Mutating a minibinder against a DUF2794 domain-containing protein

The target is a DUF2794 domain-containing protein from Alphaproteobacteria, possibly just one domain of it.

Target sequence: MSQVSNPKKSRRPLYFTRSELGLILAAYSARVAAGEWRDYALDHLTGSAAFSIFRHTHETPVYVIEKQQRHHKERPQFILRDNKRVLCKATMVQDVINHFDKLPRLISG

Starting binder, the first parent sequence: MELIMTQQVKVRLPDGSFLAVFVFVDEDGNYGEVLFFGFDAKTGKPEIQVLNAPKEKYENLNNALKDLKKVKSPEEALEIIKKAIEQ

In silico complex, binder last:
Amino acid sequence: MSQVSNPKKSRRPLYFTRSELGLILAAYSARVAAGEWRDYALDHLTGSAAFSIFRHTHETPVYVIEKQQRHHKERPQFILRDNKRVLCKATMVQDVINHFDKLPRLISG
Amino acid sequence: MELIMTQQVKVRLPDGSFLAVFVFVDEDGNYGEVLFFGFDAKTGKPEIQVLNAPKEKYENLNNALKDLKKVKSPEEALEIIKKAIEQ
């Protein structure tokens, strides 16, 4: 009998774990308290999860934290990016979050 | 242990306060966690808590999540969730 497909369909979206999301929210909350970021969106897709950060609702995200896993057997990778470039890649979400202190602060008019 | 997110509730209050509740359960349904995120606009203070949700309390928790739409503060929401799990 020939094996016709990969043995396990993985139609399940990729999720942040509770500990990963907790760390992201802790870093996010400091900027919310400062008034810099006003909304977020979570997206879970096959092979990727994204936490998108907005200054204002209905705008392009100012930053996105992604979790990516190309194959189910590989360790996920975490990426911090803005609308044009990758700012950080790491195998641990904490290393991406450590970049948050380096992000530009809200520019007061 | 890695759990799968099964539910998310996000509530934004008129005063600028907000809360989000995330429920994580293992594939067999034998263990769950609740991640609570709240921001109280009156104090400017965020709060994050992790609570354990045993399987016996899932029905209570699900009912409590429906009540979150009408809370007046993130603190009220957290108390509702704790009551559902700790009963």
């Amino acid at each position: 009998m020939s094996q016709v497909s990969n043995p396990k369909k993985s139609r399940r979206p990729l999720y942040f774990t509770r500990s990963e999301l907790g760390l992201i929210l802790a870093a996010y909350s400091a900027r919310v308290a400062a008034g810099e970021w006003r909304d977020y969106a979570l997206d879970h897709l096959t092979g990727s999860a994204a936490f998108s950060i907005f200054r204002h609702t209905h705008e392009t995200p100012v930053y996105v934290i992604e979790k990516q896993q190309r194959h189910h057997k590989e360790r996920p990778q975490f990426i911090l990016r803005d609308n044009k470039r990758v700012l950080c890649k790491a195998t641990m979400v904490q290393d991406v979050i450590n970049h948050f202190d380096k992000l530009p602060r809200l520019i007061s008019g | 242990m890695e759990l799968i997110m099964t539910q998310q509730v996000k509530v934004r209050l008129p005063d600028g306060s907000f809360l989000a509740v995330f429920v994580f359960v293992d594939e067999d349904g034998n263990y769950g966690e609740v991640l609570f995120f709240g921001f109280d606009a009156k104090t400017g203070k965020p709060e994050i808590q992790v609570l354990n949700a045993p399987k016996e309390k899932y029905e209570n928790l699900n009912n409590a999540l429906k009540d979150l739409k009408k809370v007046k503060s993130p603190e009220e929401a957290l108390e509702i969730i704790k009551k559902a799990i700790e009963q």

All structures and binding effects here are inferred by computation, not measured.

Round 1. E27K reverses the charge of binder Glu27, a loop residue that forms a salt bridge with target Arg12. Is the effect on affinity positive, negative, or null? Prediction: Null. Lys27 finds no lasting partner, which suggests that this salt bridge contributes little. The parent sequence stays as it is.

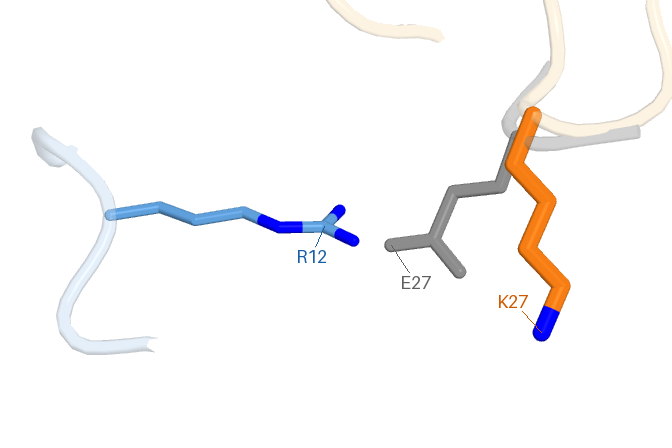
E27K beside target Arg12, with the old side chain in gray, the new one in orange and the target in blue. Each close-up shows one of several predicted models, with close polar atoms joined by dashes; the text follows the consensus of the predictions, so the two can differ.

Round 2. Binder Phe39, on the third strand, rests against Val32 and Ala33 of the target helix. Is F39R likely to strengthen binding? Prediction: No, it probably weakens it. Arg39 makes no stable contact, and binder Leu35 loses touch with target Gly22. A charged side chain seems ill suited to this small nonpolar patch, and the mutation is dropped.

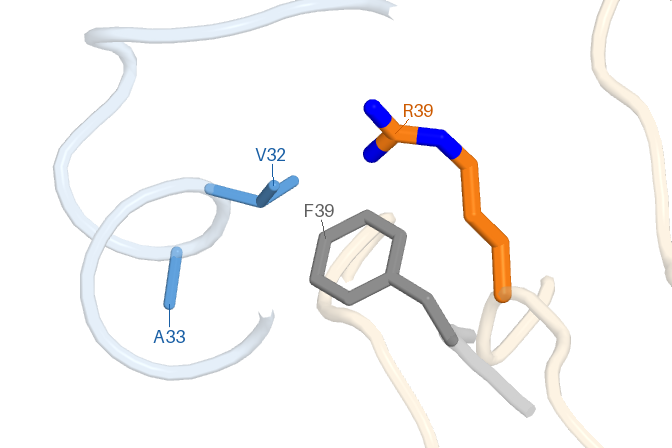
F39R with target Val32 and Ala33.

Round 3. F22V+I48A+V50F changes three hydrophobic binder residues. Phe22, on the second strand, covers target Leu21, Leu25 and Leu42. On the fourth strand, Ile48 meets target Leu25 and Ala26, and Val50 meets target Arg18. Is binding tightened or loosened? Prediction: Greatly loosened, by the look of it. The variant cannot be placed reliably on the target and is discarded. Shrinking two side chains around target Leu25 may hollow out the interface, though no single mutation can be blamed.

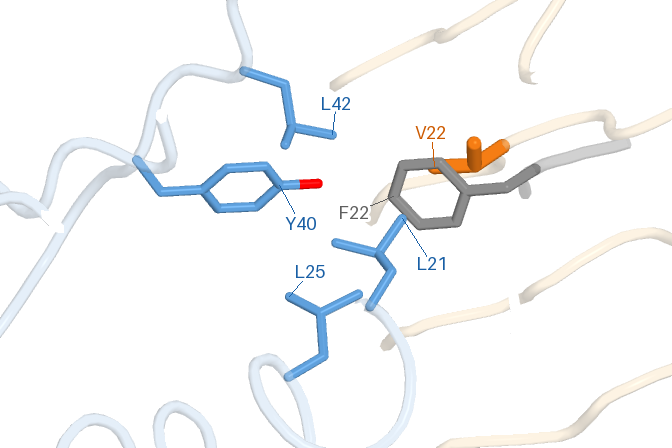
F22V with target Leu21, Leu25, Tyr40 and Leu42.

Round 4. E2H+F22Y+L35Y alters binder Glu2, a loop residue with no steady partner, along with Phe22 on its three target leucines and Leu35, which lies along target Arg18, Leu21, Gly22 and Leu25. Is binding enhanced? Prediction: No, sharply diminished. His2 touches and hydrogen-bonds to target Arg12. Tyr22 keeps target Leu42 and hydrogen-bonds to target Tyr40, while Tyr35 retains only target Arg18. The new polar contacts apparently cannot repay the lost hydrophobic packing on the helix, and none of the mutations is kept.

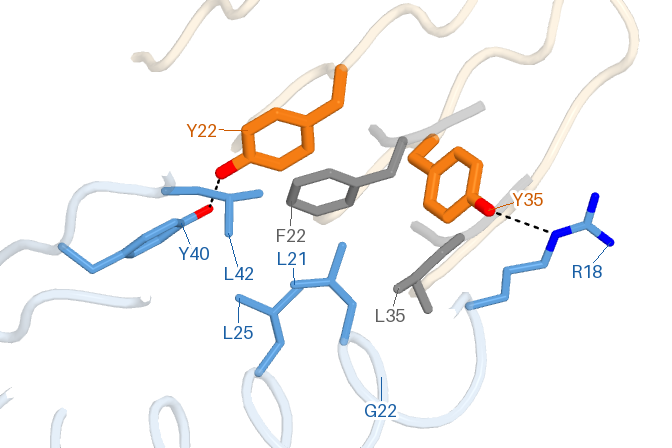
F22Y+L35Y with target Arg18, Leu21, Gly22, Leu25, Tyr40 and Leu42.

Round 5. Binder Phe24, on the second strand, sits against target Thr17 and Arg18. Is the effect of F24I on affinity positive, negative, or null? Prediction: Strongly negative. Ile24 reaches only Arg18, the binder shifts, and its Leu35 comes away from target Leu21, Gly22 and Leu25. The flat ring may seat the sheet on the helix in a way that branched isoleucine cannot. Phe24 stays.

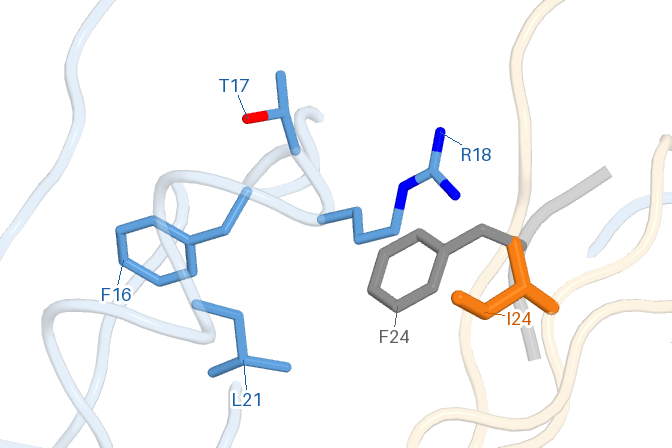
F24I with target Phe16, Thr17, Arg18 and Leu21.

Round 6. Binder Glu2 is unengaged, while Lys10 forms a salt bridge with target Asp39, leans on target Tyr40 and hydrogen-bonds to its backbone. Binder Phe37 covers target Leu25, Tyr28 and Ser29. Is E2S+K10T+F37E likely to strengthen binding? Prediction: No, it probably weakens it. Ser2 and Thr10 make no lasting contact. Glu37 keeps target Leu25 and hydrogen-bonds to target Ser29 and Tyr40, but leaves Tyr28. The cost could come from losing the salt bridge, the ring or both. The parent sequence stands.

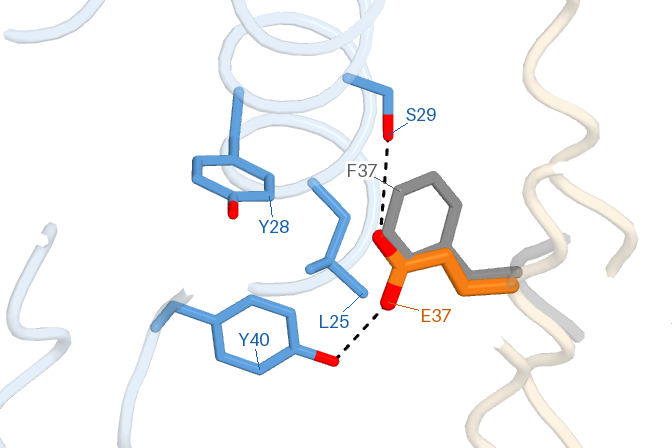
F37E with target Leu25, Tyr28, Ser29 and Tyr40.

Round 7. E2L+E27K+E33V removes three binder glutamates: the unengaged Glu2, Glu27 paired with target Arg12, and Glu33, on the third strand, paired with target Arg18. Is binding tightened or loosened? Prediction: Much loosened, it appears. No dependable binding arrangement emerges, and the variant is dropped. Since E27K alone is neutral, suspicion falls on losing the Glu33 salt bridge, or on the combined loss of negative charge near two target arginines.

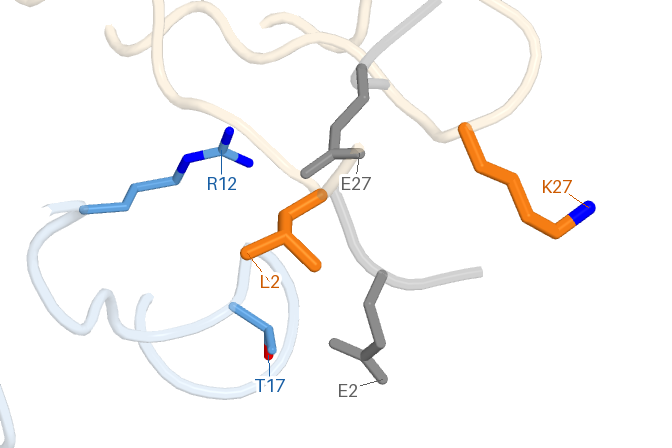
E2L+E27K near target Arg12 and Thr17, with the variant laid onto the earlier design's pose.

Round 8. On the binder's first strand, Met5 touches target Tyr15 and His44, while Thr6 has no steady partner. On the fourth, Pro46 rests on target Ser29. Is binding enhanced by the M5K+T6I+P46A variant? Prediction: Yes, enhanced. Ile6 now packs against Tyr15 and His44, Lys5 keeps Tyr15, and Ala46 only grazes Ser29. Binder Leu3 also reaches target Tyr15, binder Ile4 makes a backbone hydrogen bond to it, and binder Gln8 meets target Tyr40, although binder Phe18 leaves target Val32. A better-seated first strand is a plausible cause, but the mutations' shares cannot be separated. This variant becomes the parent sequence.

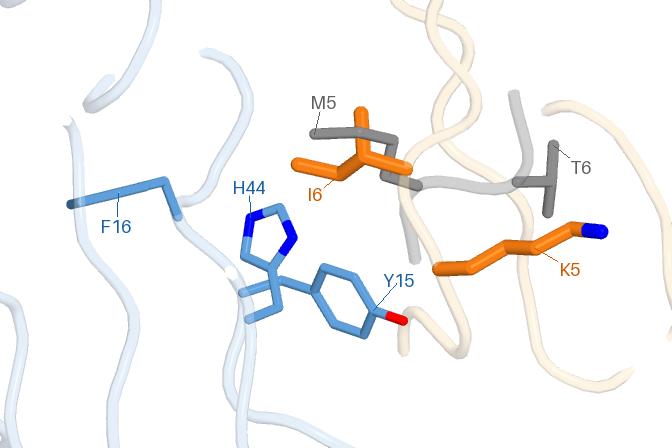
M5K+T6I near target Tyr15, Phe16 and His44, with the earlier binder laid onto the variant's pose.

Round 9. I6L+K10T+L35V changes binder Ile6 (on target Tyr15 and His44), Lys10 (on target Asp39 and Tyr40) and Leu35 (on target Arg18, Leu21 and Leu25). Is the effect on affinity positive, negative, or null? Prediction: Strongly negative. The complex is too uncertain for new contacts to be read. Threonine cannot form the salt bridge and valine has less reach than leucine, so several anchors may weaken at once. The mutations are set aside.

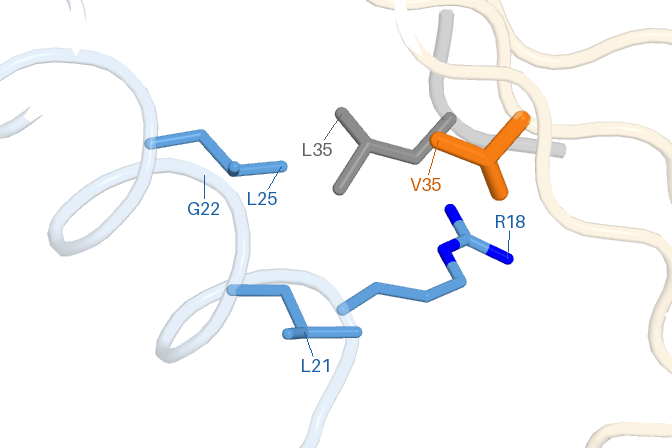
L35V with target Arg18, Leu21, Gly22 and Leu25.

Round 10. Binder Ala46 only brushes target Ser29. Is A46F likely to strengthen binding? Prediction: No, it probably weakens it. Phe46 spreads over target Ser29, Val32 and Ala33, but binder Phe39 loses Val32. Target Tyr40 gains binder Phe37 while losing its packing with binder Gln8 and Phe18. The large ring seems to compete for surface that a neighbor already covers, so Ala46 stays.

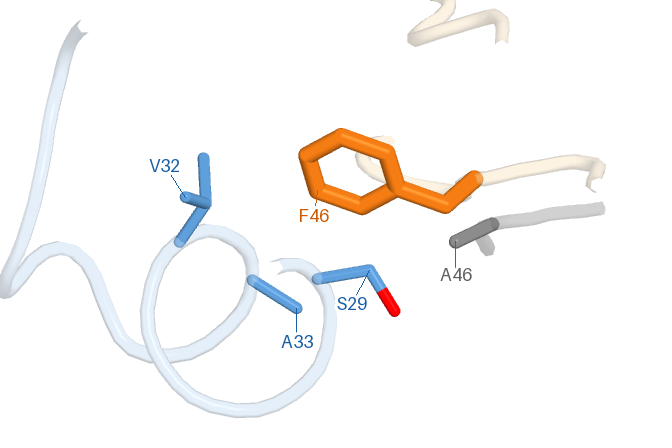
A46F with target Ser29, Val32 and Ala33.

Round 11. Binder Glu33 lies against target Arg18 and forms a salt bridge with it. With E33D, is binding tightened or loosened? Prediction: Seemingly neither. Asp33 preserves both interactions, and binder Glu2 adds packing against target Arg12. A shorter acid probably serves because the flexible arginine can still reach it. The parent sequence keeps Glu33.

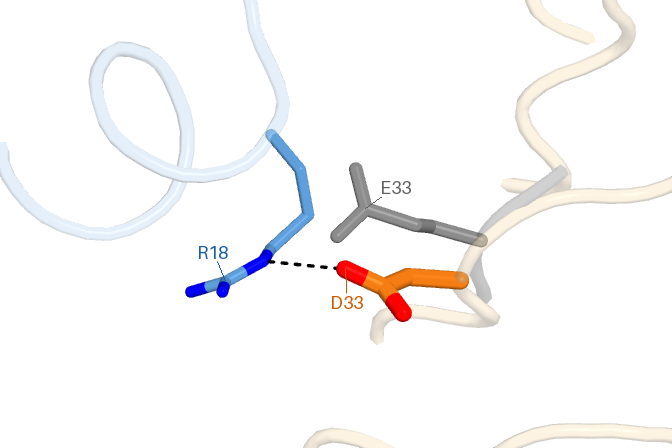
E33D with target Arg18.

Round 12. In the current parent sequence, binder Glu2 forms a salt bridge with target Arg12. Is binding enhanced by the E2Q variant? Prediction: No, essentially unaltered. The uncharged Gln2 has no stable partner, and binder Phe24 slips off target Thr17. As in round 1, a single charge pair with this target loop looks dispensable. The mutation is not carried forward.

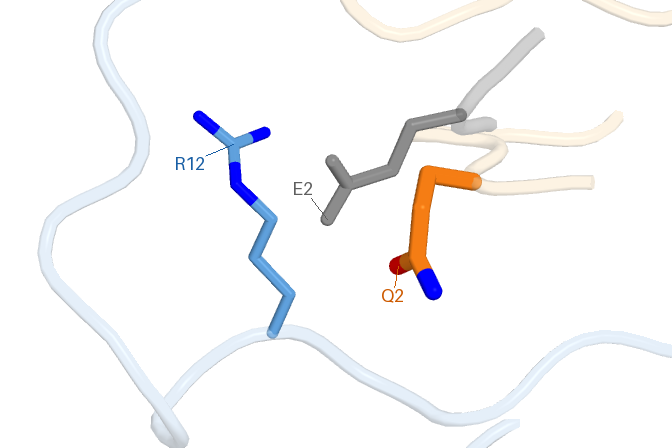
E2Q with target Arg12.

Round 13. Binder Lys5 touches target Tyr15, binder Ala20 skims target Tyr40, and binder Phe37 covers target Leu25, Tyr28 and Ser29. Is the effect of K5A+A20L+F37Y on affinity positive, negative, or null? Prediction: Strongly negative. Ala5 disengages, Leu20 reaches target Leu25 and Tyr40, and Tyr37 hydrogen-bonds to Ser29 but loses Tyr28. Target Tyr15 loses binder Leu3 and Ile6, and its backbone hydrogen bond with binder Ile4 gives way to simple packing. Extra bulk in the center may unsettle the first strand, though K5A could also do so. The variant is discarded.

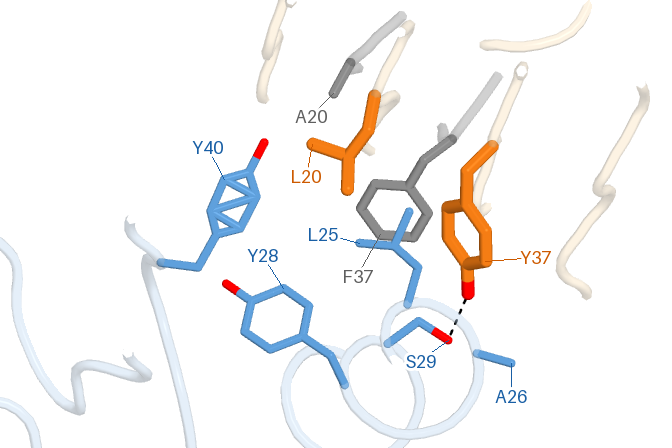
A20L+F37Y with target Leu25, Ala26, Tyr28, Ser29 and Tyr40.

Round 14. F24M puts a flexible chain in place of the binder ring that meets target Thr17 and Arg18. Is it likely to strengthen binding? Prediction: No, it probably weakens it. Met24 holds only Arg18, and binder Glu27 loses its salt bridge with target Arg12. Both methionine and isoleucine miss Thr17, suggesting that the ring's shape matters beyond its hydrophobicity. Phe24 is retained.

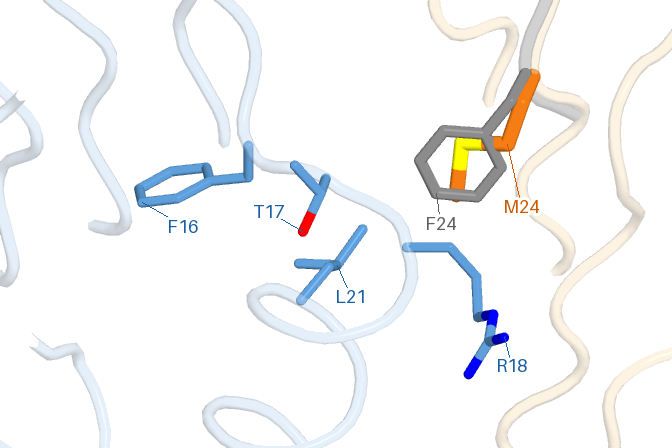
F24M with target Phe16, Thr17, Arg18 and Leu21.

Round 15. F39V shrinks the binder side chain lying on target Val32 and Ala33. Is binding tightened or loosened? Prediction: Seemingly neither. Val39 gives up Ala33 but still touches Val32. Taken with the arginine of round 2, this implies that nonpolar character matters more here than size. The parent sequence keeps Phe39.

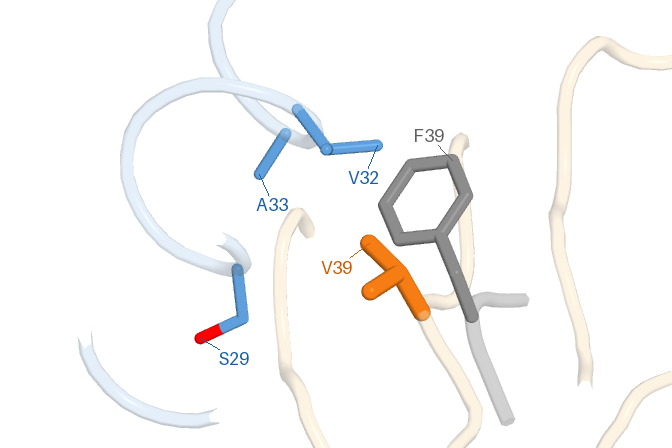
F39V with target Ser29, Val32 and Ala33.

Round 16. Binder Gln8 touches and hydrogen-bonds to target Tyr40, binder Lys42 sits in a loop without a steady partner, and binder Val50 meets target Arg18. Is binding enhanced by the Q8E+K42E+V50L variant? Prediction: No, essentially unaltered. Glu8 and Leu50 reproduce the old contacts, and Glu42 remains free. Elsewhere, packing is gained at target Tyr40 and Ser29 and lost at target Thr17 and Ala33. The similar side chains probably do similar jobs, and the parent sequence is unchanged.

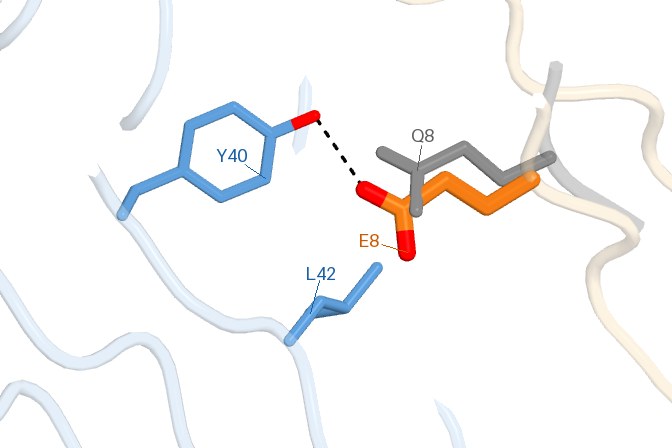
Q8E with target Tyr40 and Leu42.

Round 17. Q8M+K10N+F22P replaces three binder residues that all touch target Tyr40. Lys10 also pairs with target Asp39, and Phe22 covers target Leu21, Leu25 and Leu42. Is binding tightened or loosened? Prediction: Greatly loosened, by the look of it. No trustworthy placement is found, and the variant is dropped. Proline lacks the backbone NH used in strand pairing and may distort the sheet, but the lost ring and charge are equally plausible causes.

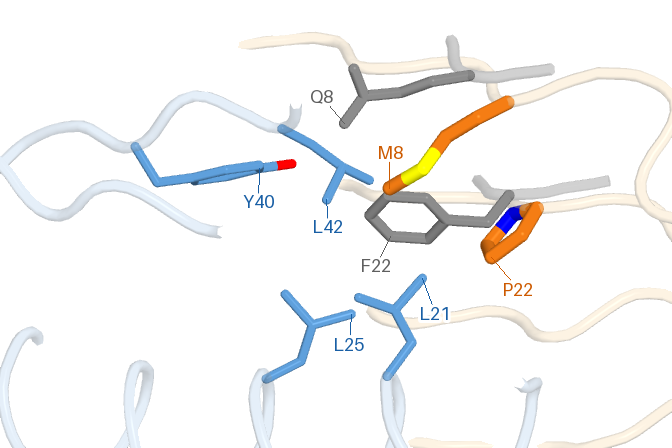
Q8M+F22P with target Leu21, Leu25, Tyr40 and Leu42.

Round 18. Binder Lys10 pairs with target Asp39, rests on target Tyr40 and hydrogen-bonds to its backbone. Is K10R likely to strengthen binding? Prediction: Yes, likely. Arg10 keeps all three interactions. Binder Phe18 moves from target Tyr40 to Val32, and binder Ala46 settles on target Ser29. Meanwhile binder Arg12 loses its hydrogen bond to the backbone of target Arg38, and binder Glu33 its packing against target Arg18. These exchanges do not clearly explain the gain, though arginine's broad guanidinium group may hold the same partners with better geometry. K10R joins the parent sequence.

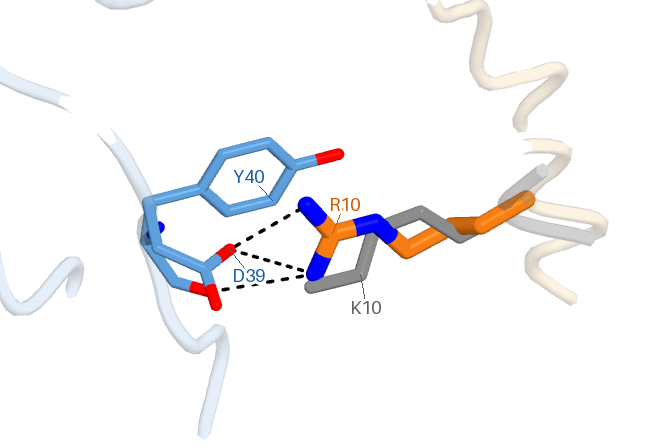
K10R with target Asp39 and Tyr40.

Round 19. F37Y adds a hydroxyl to the binder ring nestled among target Leu25, Tyr28, Ser29 and Tyr40. Is binding tightened or loosened? Prediction: Much loosened, it appears. Tyr37 keeps Leu25 and Ser29 and hydrogen-bonds to the serine, but loses both target tyrosines. Binder Phe24, Leu35 and Ala46 also lose packing along the helix. The site seems to accommodate a polar group poorly, consistent with rounds 6 and 13. Phe37 stays.

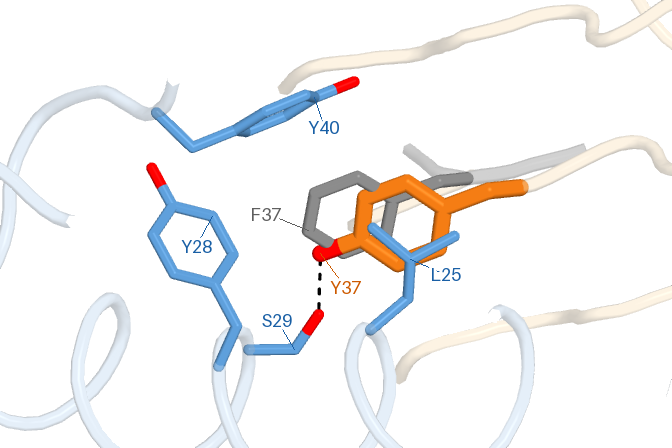
F37Y with target Leu25, Tyr28, Ser29 and Tyr40.

Which design comes out best? It is the starting binder with M5K+T6I+K10R+P46A, from rounds 8 and 18. It is predicted to bind far better than the start, with a confidently modelled interface.

Final sequence: MELIKIQQVRVRLPDGSFLAVFVFVDEDGNYGEVLFFGFDAKTGKAEIQVLNAPKEKYENLNNALKDLKKVKSPEEALEIIKKAIEQ

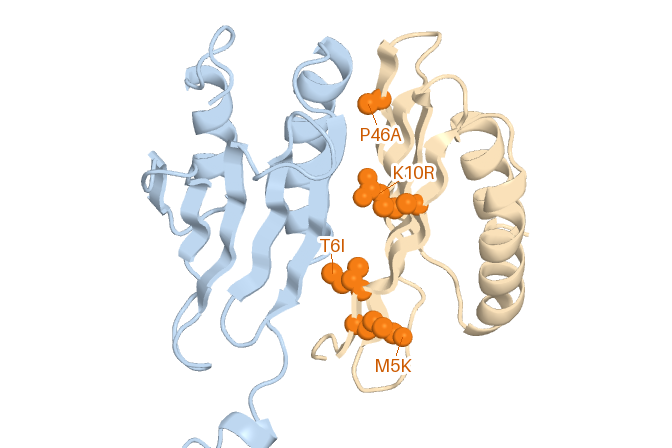
The whole final complex, with the target in pale blue, the binder in pale orange and side chains that differ from the start as orange spheres.

What does this target want from a binder? The predictions favor a hydrophobic sheet face laid over the target helix from Arg18 to Ala33, with binder Phe22, Leu35, Phe37 and Ile48 gathered around target Leu25. Single mutations support phenylalanine at binder positions 24 and 37, whereas the case for Phe22, Leu35 and Ile48 rests on their contacts and on combined mutations. Toward the end of the helix, binder position 39 accepts either phenylalanine or valine, and position 46 fares better with alanine than with a large aromatic ring.

Along the binder's first strand, the predictions favor arginine over lysine at position 10, facing target Asp39 and Tyr40. They also favor the combination of Lys5, Ile6 and Ala46, in which Ile6 lies against target Tyr15 and His44. Either acid serves at binder position 33 opposite target Arg18, while the salt bridges from binder Glu2 and Glu27 to target Arg12 appear individually expendable.

The changes to avoid, as modelled, are a polar group at binder position 37, arginine at 39, loss of the ring at 24, and combinations that shrink the central hydrophobic residues or strip several acids near the target's arginines. In these variants, a new hydrogen bond does not make up for disturbed hydrophobic packing.